Interviewer: What makes this site a hard chemical problem for a binder?

Designer: It asks for two things at once. The site lies on helices where greasy leucines sit among lysines, glutamates and a histidine, and it runs on into a charged loop. A binder has to cover the grease without burying charges that lack a partner. The target is 50S ribosomal protein L29, from Bacillota, and the binder is a nanobody. Both the structures and the binding changes are computed, by a model that scores predicted interfaces; nothing here is measured.

Interviewer: Here are the starting sequences, with residues counted straight along each chain.
Target, L29: MPDFTSEELSEAHRALLSTLHKCEKIDATKLGKSQQTLLERRIAALKVALTLIEKEQGQKEPGE
Starting nanobody: QVQLVETGGGLVQPGGSLRLSCTASGFTFSDGYVTWYRQAPGKQRELVAVIFSRDGWTNYTDSVRGRFTISRDNTKNMVYLQMNSLKPEDTAVYYCNVELSNSWGQGTQVTVSS

Predicted starting complex, target first:
Amino acid sequence: MPDFTSEELSEAHRALLSTLHKCEKIDATKLGKSQQTLLERRIAALKVALTLIEKEQGQKEPGE
Amino acid sequence: QVQLVETGGGLVQPGGSLRLSCTASGFTFSDGYVTWYRQAPGKQRELVAVIFSRDGWTNYTDSVRGRFTISRDNTKNMVYLQMNSLKPEDTAVYYCNVELSNSWGQGTQVTVSS
């Protein structure tokens, strides 16, 4: 199985969190319907990814 | 300077309930997502629950799903973990954190034992 380092997970977390915050600032009422759907899917994916990274970081804490 | 304080832990019998609270100084919980972690002696710290600030989306580790509920009160700047149907394997120190920051509180001890 892949064994990501704590630094790799932290860097991924920072980048994805920044992207989530940018997506959340977009005024969806000014988008067309297909663009709203794409934005919603990206936000949902980012939340899943961030949660998975936090789960993985927890598993690395005992050896640190 | 951000500080996190966890409260509400204690000793309970199996099947009992506790509600943990997370407060912060220098941070507004509506600005970020909040996670509860726990760490039992000799084990890795593990994610328990997460709540995202904008839409209130939540997720849980499988072992607590259906028994624990994470919630937020933005008017009080507090996050809670309601723990029901507690089991001995839930015994741990519980921590809250904001967006996996380097700021950790001392945690609150939960002990489930007869």
The starting design is the first reference. Tyr33, in CDR1, hydrogen-bonds to the target's His13 and Glu54 and packs on its Leu17, Leu50 and Glu54. Would tyrosine 33 to leucine strengthen how the binder grips the target?

Designer: No, predicted binding stays roughly where it was, so the reference is unchanged. Leu33 keeps only the packing on target Glu54. Binder Arg45 gains hydrogen bonds to the backbone of target Gly58 and Lys60, which may offset what the smaller, non-polar side chain gives up.

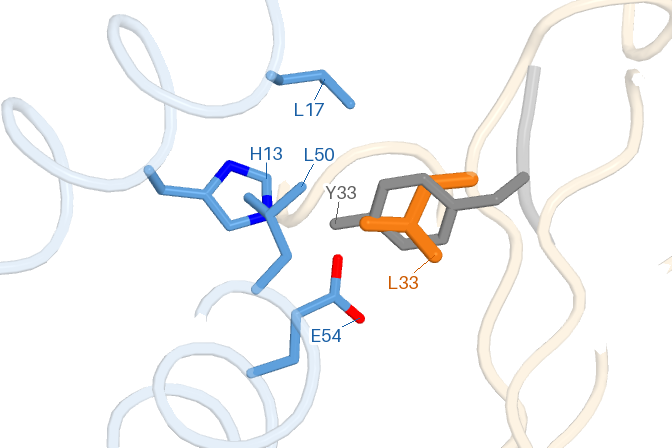
Tyrosine 33 (gray) to leucine (orange) in the binder, beside His13, Leu17, Leu50 and Glu54 of the target (blue). Throughout, dashed lines are the polar contacts of just the one model drawn; only those that persist from model to model count as bonds in the text.

Interviewer: Take three mutations together: aspartate 31 to glutamate and glycine 32 to serine in CDR1, and valine 50 to asparagine in CDR2. Should this be considered a gain-of-binding variant?

Designer: Yes, it is predicted to gain binding, and all three mutations carry forward into the new reference. The clearest local change is at 50: valine hardly meets target Thr51, while asparagine hydrogen-bonds to it. A polar partner for a polar threonine is a plausible part of the gain, but the three mutations aren't separated. Residue 31 makes only slight contact and residue 32 none that lasts.

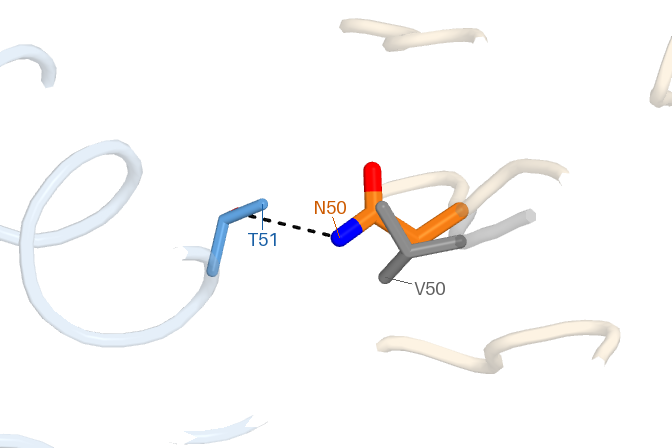
Valine 50 to asparagine in the binder, beside Thr51 of the target.

Interviewer: Staying in CDR2, briefly: serine 53 to arginine with tryptophan 57 to glutamate, and binding?

Designer: Impairs it badly, by prediction, so the reference stands. Trp57 had packed on target Lys47, and Ser53 had only grazed target Glu24. The variant has no pose that can be trusted, so its contacts can't explain the loss. Glutamate could in principle pair with a lysine, but it lacks tryptophan's broad aromatic surface.

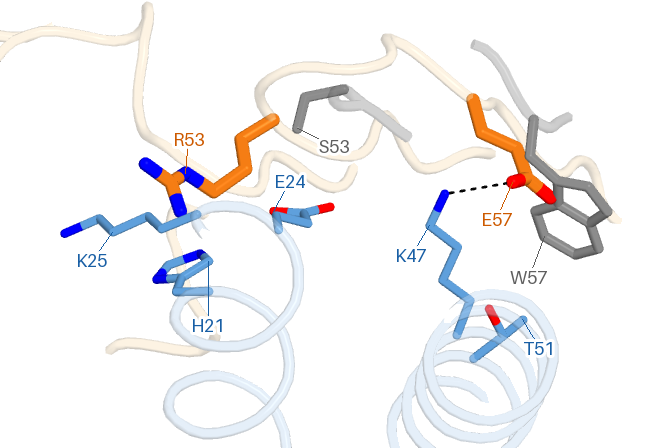
Serine 53 to arginine and tryptophan 57 to glutamate in the binder, beside His21, Glu24, Lys25, Lys47 and Thr51 of the target.

Interviewer: Tell me whether threonine 35 to lysine, in CDR1, plus arginine 54 to lysine, in CDR2, leaves the binder binding the target better or worse than the reference.

Designer: Worse, the model expects, and neither mutation is kept. Thr35 trades its hydrogen bond to target Glu54 for packing. Arg54 had hydrogen-bonded to the backbone of target Glu24 and Ile26 and packed on Glu24 and Ile43; Lys54 only packs on Glu24. Both lysines keep or add positive charge near glutamates, so charge alone seems not to be enough.

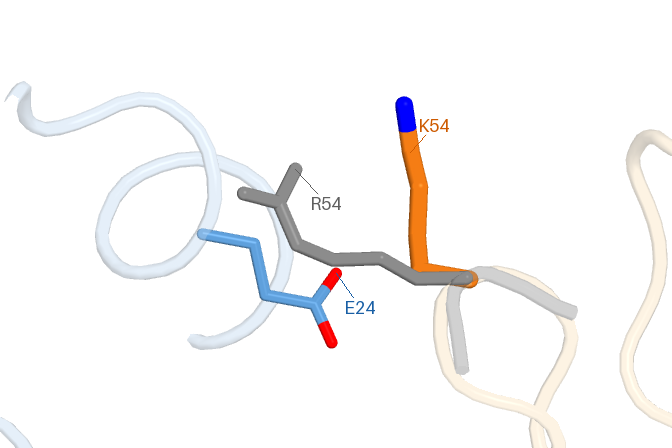
Arginine 54 to lysine in the binder, beside Glu24 of the target, with the old binder laid onto the new pose.

Interviewer: True or false: arginine 54 to lysine, now paired with glutamate 99 to glycine in CDR3, would cost the binder some of its binding to the target?

Designer: True, binding is predicted to be lost, and the reference holds. Lys54 now only grazes target Glu24. Glu99 had packed on target Leu17 and hydrogen-bonded to His21; Gly99 has no side chain to do either. The two effects can't be told apart here.

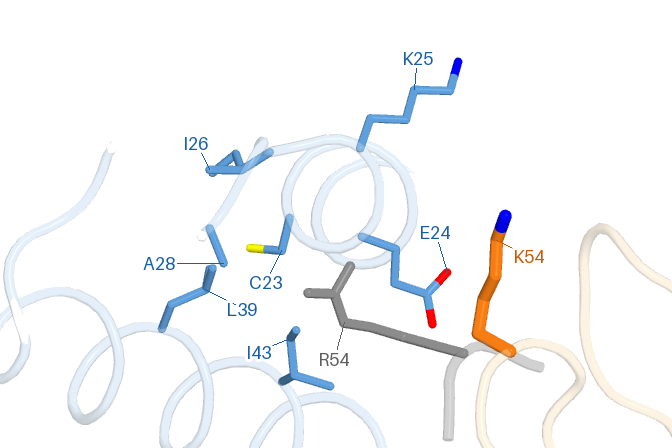
Arginine 54 to lysine in the binder, beside Cys23, Glu24, Lys25, Ile26, Ala28, Leu39 and Ile43 of the target.

Interviewer: How does glutamate 31 to alanine with tyrosine 33 to aspartate, both in CDR1, change affinity for the target?

Designer: It probably lowers it a great deal, so the reference stays. Tyr33 had covered target Leu17 and Leu50 and bonded to His13 and Glu54. An aspartate there would bring negative charge towards Glu54 and offer little to the leucines, a likely reason for the loss. The variant's own pose is too uncertain to confirm it.

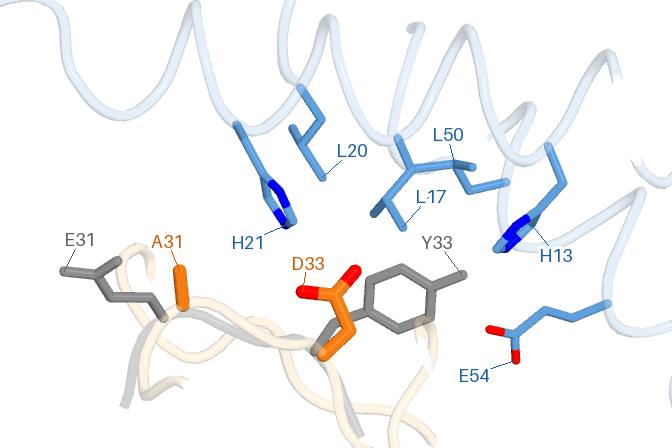
Glutamate 31 to alanine and tyrosine 33 to aspartate in the binder, laid onto the earlier pose beside His13, Leu17, Leu20, His21, Leu50 and Glu54 of the target.

Interviewer: Would leucine 100 to threonine, in CDR3, strengthen how the binder grips the target?

Designer: No, it is predicted to weaken the grip, and leucine stays. Leu100 packs on the target's His13, Glu54 and Gln57; Thr100 touches nothing steadily. With a single mutation, the loss belongs to this position, probably because the smaller side chain gives up that packing. Arg45 also loses its hydrogen bonds to the backbone of target Gly58 and Lys60.

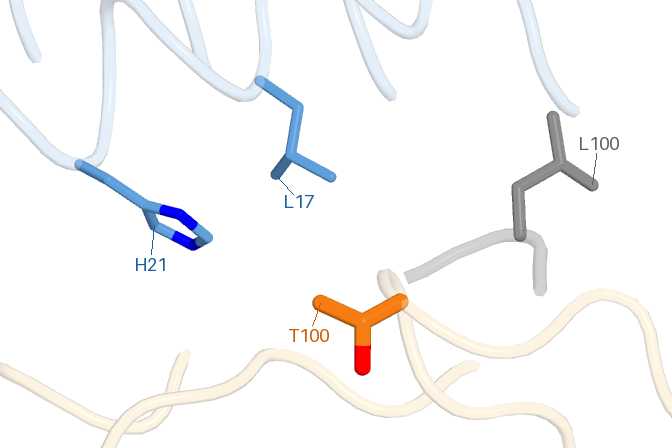
Leucine 100 to threonine in the binder, beside Leu17 and His21 of the target, with the old binder laid onto the new pose.

Interviewer: Should glutamate 31 to aspartate, in CDR1, with phenylalanine 52 to tryptophan, in CDR2, be considered a gain-of-binding variant?

Designer: No, it is predicted to lose binding, and neither mutation is kept. Trp52 packs on target Leu20 and Lys47 just as Phe52 did, and Arg54 even gains a salt bridge with target Glu24. Against that, Arg45 loses its hydrogen bond to the backbone of Gly58, and Arg54 its packing on Ile43. The contacts don't clearly settle why the total falls.

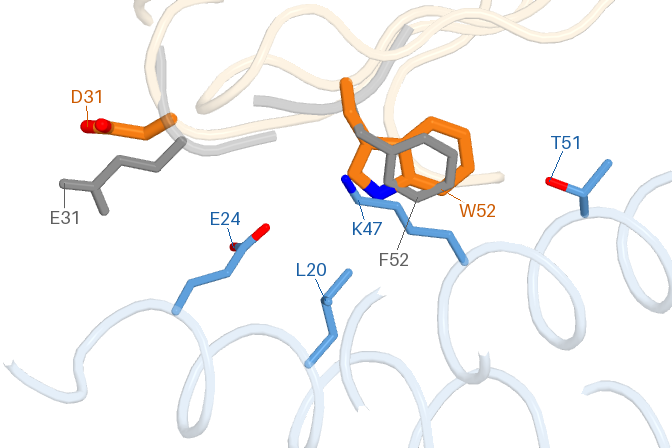
Glutamate 31 to aspartate and phenylalanine 52 to tryptophan in the binder, beside Leu20, Glu24, Lys47 and Thr51 of the target.

Interviewer: Back in CDR3, briefly: glutamate 99 to glutamine with leucine 100 to asparagine, and binding?

Designer: Impairs it, on the model's estimate, so the reference is unchanged. Gln99 keeps both of the old contacts, with target Leu17 and His21. Asn100 holds on to His13 but drops Glu54 and Gln57. That lost packing may matter, though the pair was only tried together.

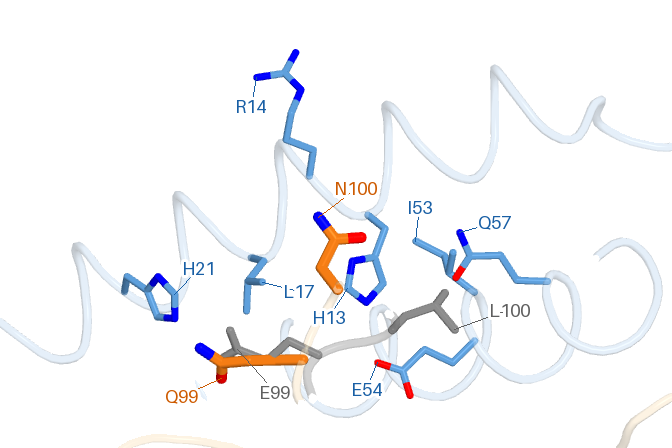
Glutamate 99 to glutamine and leucine 100 to asparagine in the binder, beside His13, Arg14, Leu17, His21, Ile53, Glu54 and Gln57 of the target.

Interviewer: Tell me whether arginine 54 to lysine combined with leucine 100 to threonine leaves the binder binding the target better or worse than the reference.

Designer: Worse, by prediction, and both are dropped. Lys54 keeps its packing on target Glu24 but loses the backbone hydrogen bonds, and Thr100 again finds no steady contact. Threonine 100 alone was already predicted to be harmful, so this variant can't show what lysine 54 adds.

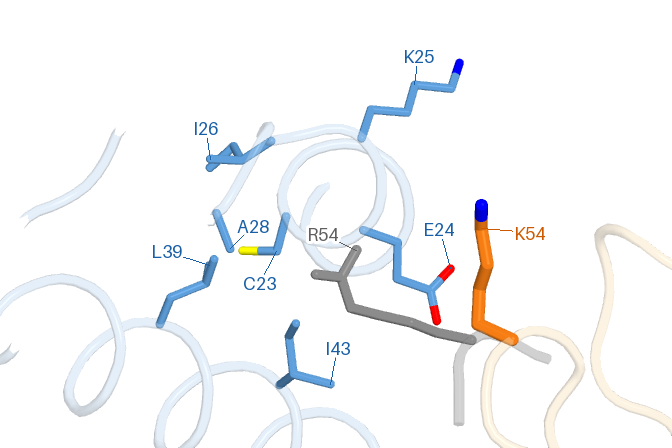
Arginine 54 to lysine in the binder, beside Cys23, Glu24, Lys25, Ile26, Ala28, Leu39 and Ile43 of the target.

Interviewer: True or false: tyrosine 33 to phenylalanine, in CDR1, with glutamate 99 to serine, in CDR3, would cost the binder some of its binding to the target?

Designer: False; it is predicted to gain binding, and both mutations carry forward into the new reference. Phe33 gives up the hydrogen bonds to target His13 and Glu54 but packs on Leu17, Leu20, Lys47, Leu50 and Glu54. A purely greasy ring plausibly suits those leucines. Ser99 makes only faint contact with His13 and Leu17, and its share of the gain is unknown.

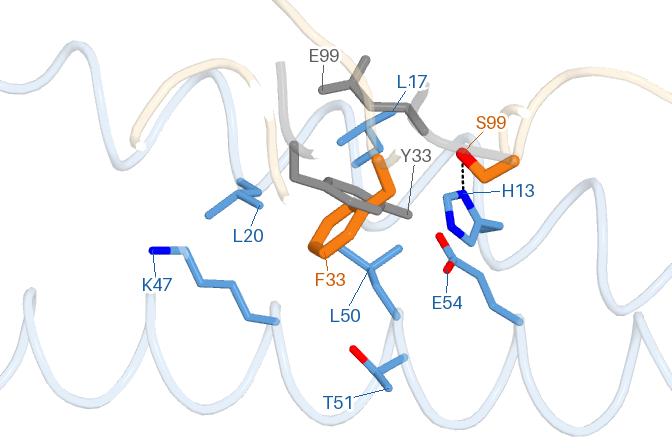
Tyrosine 33 to phenylalanine and glutamate 99 to serine in the binder, beside His13, Leu17, Leu20, Lys47, Leu50, Thr51 and Glu54 of the target.

Interviewer: How does phenylalanine 33 to glutamine, with asparagine 50 to glycine, change affinity for the target?

Designer: It probably lowers it severely, so the reference stays. Glutamine puts a polar group where phenylalanine met three target leucines, and glycine has no side chain to replace Asn50's hydrogen bonds to target Thr51 and Glu54. Either could contribute; the variant has no dependable pose to decide between them.

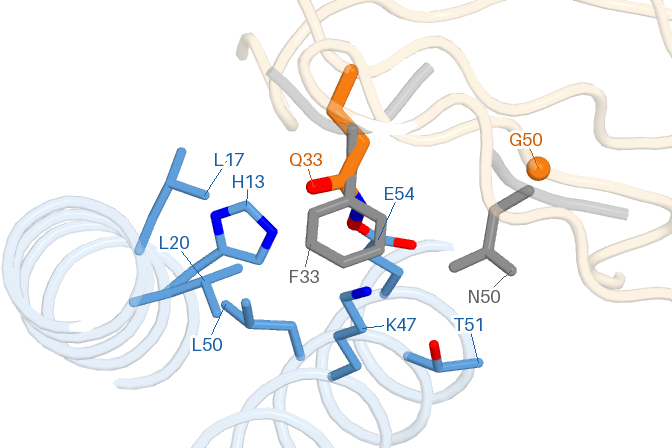
Phenylalanine 33 to glutamine and asparagine 50 to glycine in the binder, beside His13, Leu17, Leu20, Lys47, Leu50, Thr51 and Glu54 of the target.

Interviewer: Would leucine 100 to glutamate strengthen how the binder grips the target?

Designer: Yes, it is predicted to strengthen binding by a large margin, and Glu100 joins the reference. In this background Leu100 had come to do little more than brush target His13, so there was little packing left to lose. Glu100 itself only skims Leu17. Elsewhere, Arg45 forms a salt bridge with target Glu61 and Gln44 packs on Gln59. Those may help, but the contacts don't fully explain so large a gain.

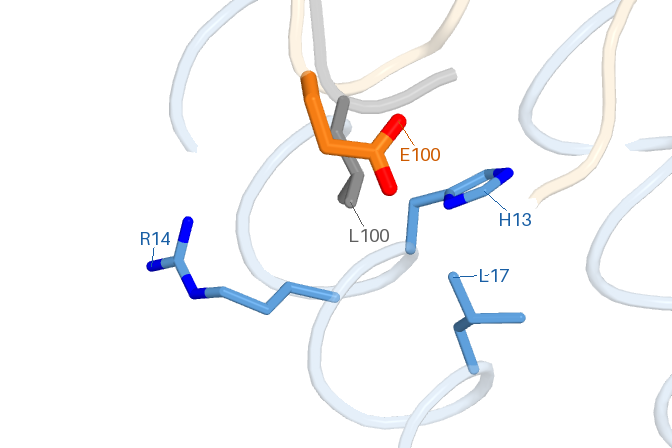
Leucine 100 to glutamate in the binder, beside His13, Arg14 and Leu17 of the target.

Interviewer: Should phenylalanine 33 to tyrosine, on its own, be considered a gain-of-binding variant?

Designer: No, it is predicted to lose binding, and phenylalanine stays. Tyr33 still packs on target Leu17, Lys47, Leu50 and Glu54 but loses Leu20. The added hydroxyl makes the ring more polar and finds no hydrogen bond here, which probably explains the loss.

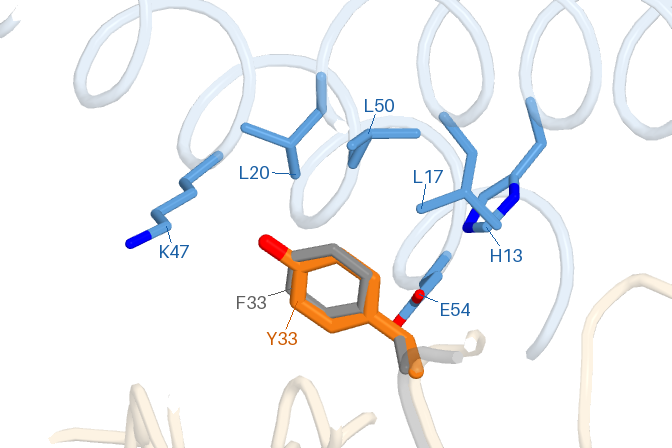
Phenylalanine 33 to tyrosine in the binder, beside His13, Leu17, Leu20, Lys47, Leu50 and Glu54 of the target.

Interviewer: Briefly: tryptophan 57 to lysine, and binding?

Designer: Impairs it, the model predicts, so tryptophan stays. Trp57 packs on target Lys47, while Lys57 scarcely meets it. Two positive charges facing each other, with the aromatic surface gone, is the likely reason.

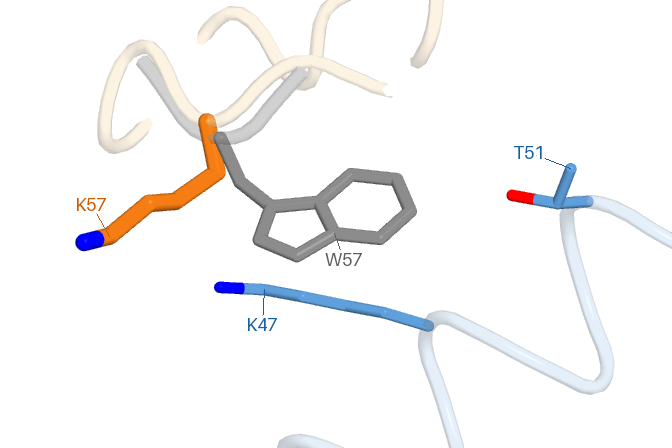
Tryptophan 57 to lysine in the binder, beside Lys47 and Thr51 of the target.

Interviewer: Tell me whether tryptophan 57 to tyrosine, glutamate 100 to methionine and asparagine 102 to valine, the last two in CDR3, leave the binder binding the target better or worse than the reference.

Designer: Much worse, by prediction, and none is kept. Tyr57 still packs on target Lys47, and residues 100 and 102 make little contact either way. The visible losses lie elsewhere: Arg45's salt bridge with target Glu61 and Ser99's packing on His13. Which mutation is to blame stays open.

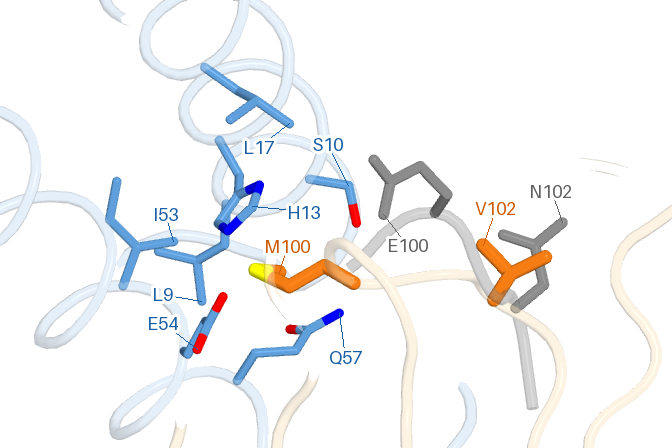
Glutamate 100 to methionine and asparagine 102 to valine in the binder, beside Leu9, Ser10, His13, Leu17, Ile53, Glu54 and Gln57 of the target.

Interviewer: True or false: glutamate 31 to aspartate, asparagine 50 to valine and serine 99 to glycine together would cost the binder some of its binding to the target?

Designer: True, binding is predicted to be lost, and the reference stands. Asp31 keeps the backbone hydrogen bond to target His21. Val50 can't replace Asn50's side-chain hydrogen bonds to Thr51 and Glu54, and Gly99 loses the serine's packing on His13. Those polar losses are a reasonable suspect, shared among the mutations.

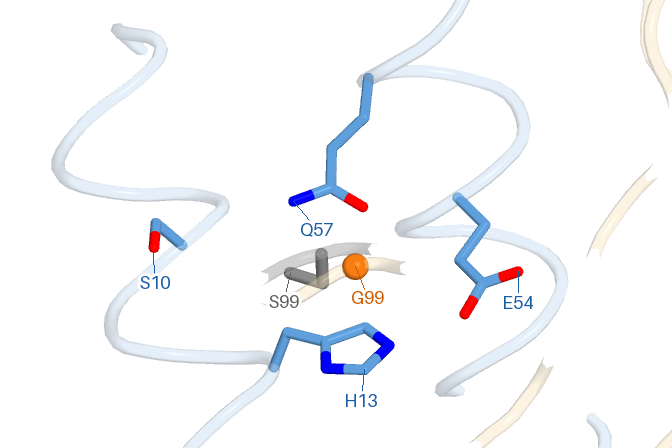
Serine 99 to glycine in the binder, beside Ser10, His13, Glu54 and Gln57 of the target.

Interviewer: So which design comes out best overall?

Designer: The reference set by leucine 100 to glutamate. It differs from the start by Glu31, Ser32, Phe33, Asn50, Ser99 and Glu100, and is predicted to bind far better than the start did. Whether it really binds is unknown.
Best design: QVQLVETGGGLVQPGGSLRLSCTASGFTFSESFVTWYRQAPGKQRELVANIFSRDGWTNYTDSVRGRFTISRDNTKNMVYLQMNSLKPEDTAVYYCNVSESNSWGQGTQVTVSS

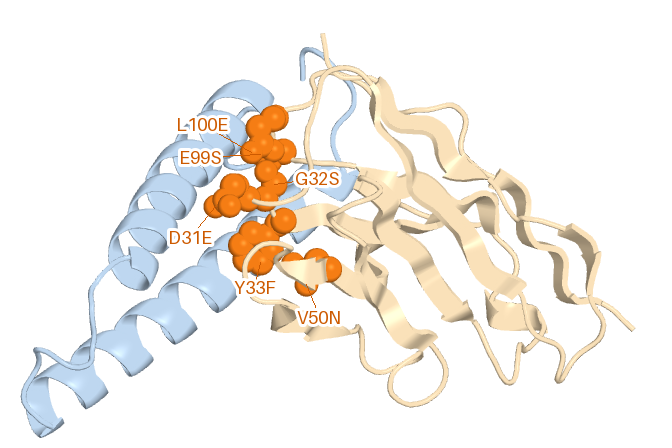
The whole final complex, with the target in pale blue, the binder in pale orange, and the side chains that differ from the start as orange spheres.

Interviewer: What does this target want from a binder?

Designer: The predictions favor a greasy aromatic at 33, over target Leu17, Leu20 and Leu50. Phenylalanine beats tyrosine there in a direct swap, and the variants with aspartate or glutamine do very badly, though each carried a second mutation. They also favor tryptophan at 57 against Lys47: lysine alone is worse, and glutamate and tyrosine fail in company.

Around that core, polar side chains need partners. Asparagine at 50 suits Thr51 and Glu54, and arginine at 54 looks better than lysine beside Glu24, but neither position was tested alone. Serine at 99 is similarly promising and similarly unproven. Arg45 reaches Glu61 in the best design, and that salt bridge is missing from two of the weaker variants.

Position 100 depends on its surroundings. Threonine hurts while leucine is packing well; glutamate helps greatly once leucine has lost that packing.

What to avoid is a charge or polar group set against the leucines at 33, a positive charge facing Lys47 from 57, and the assumption that a side chain with the right charge will make the right contacts.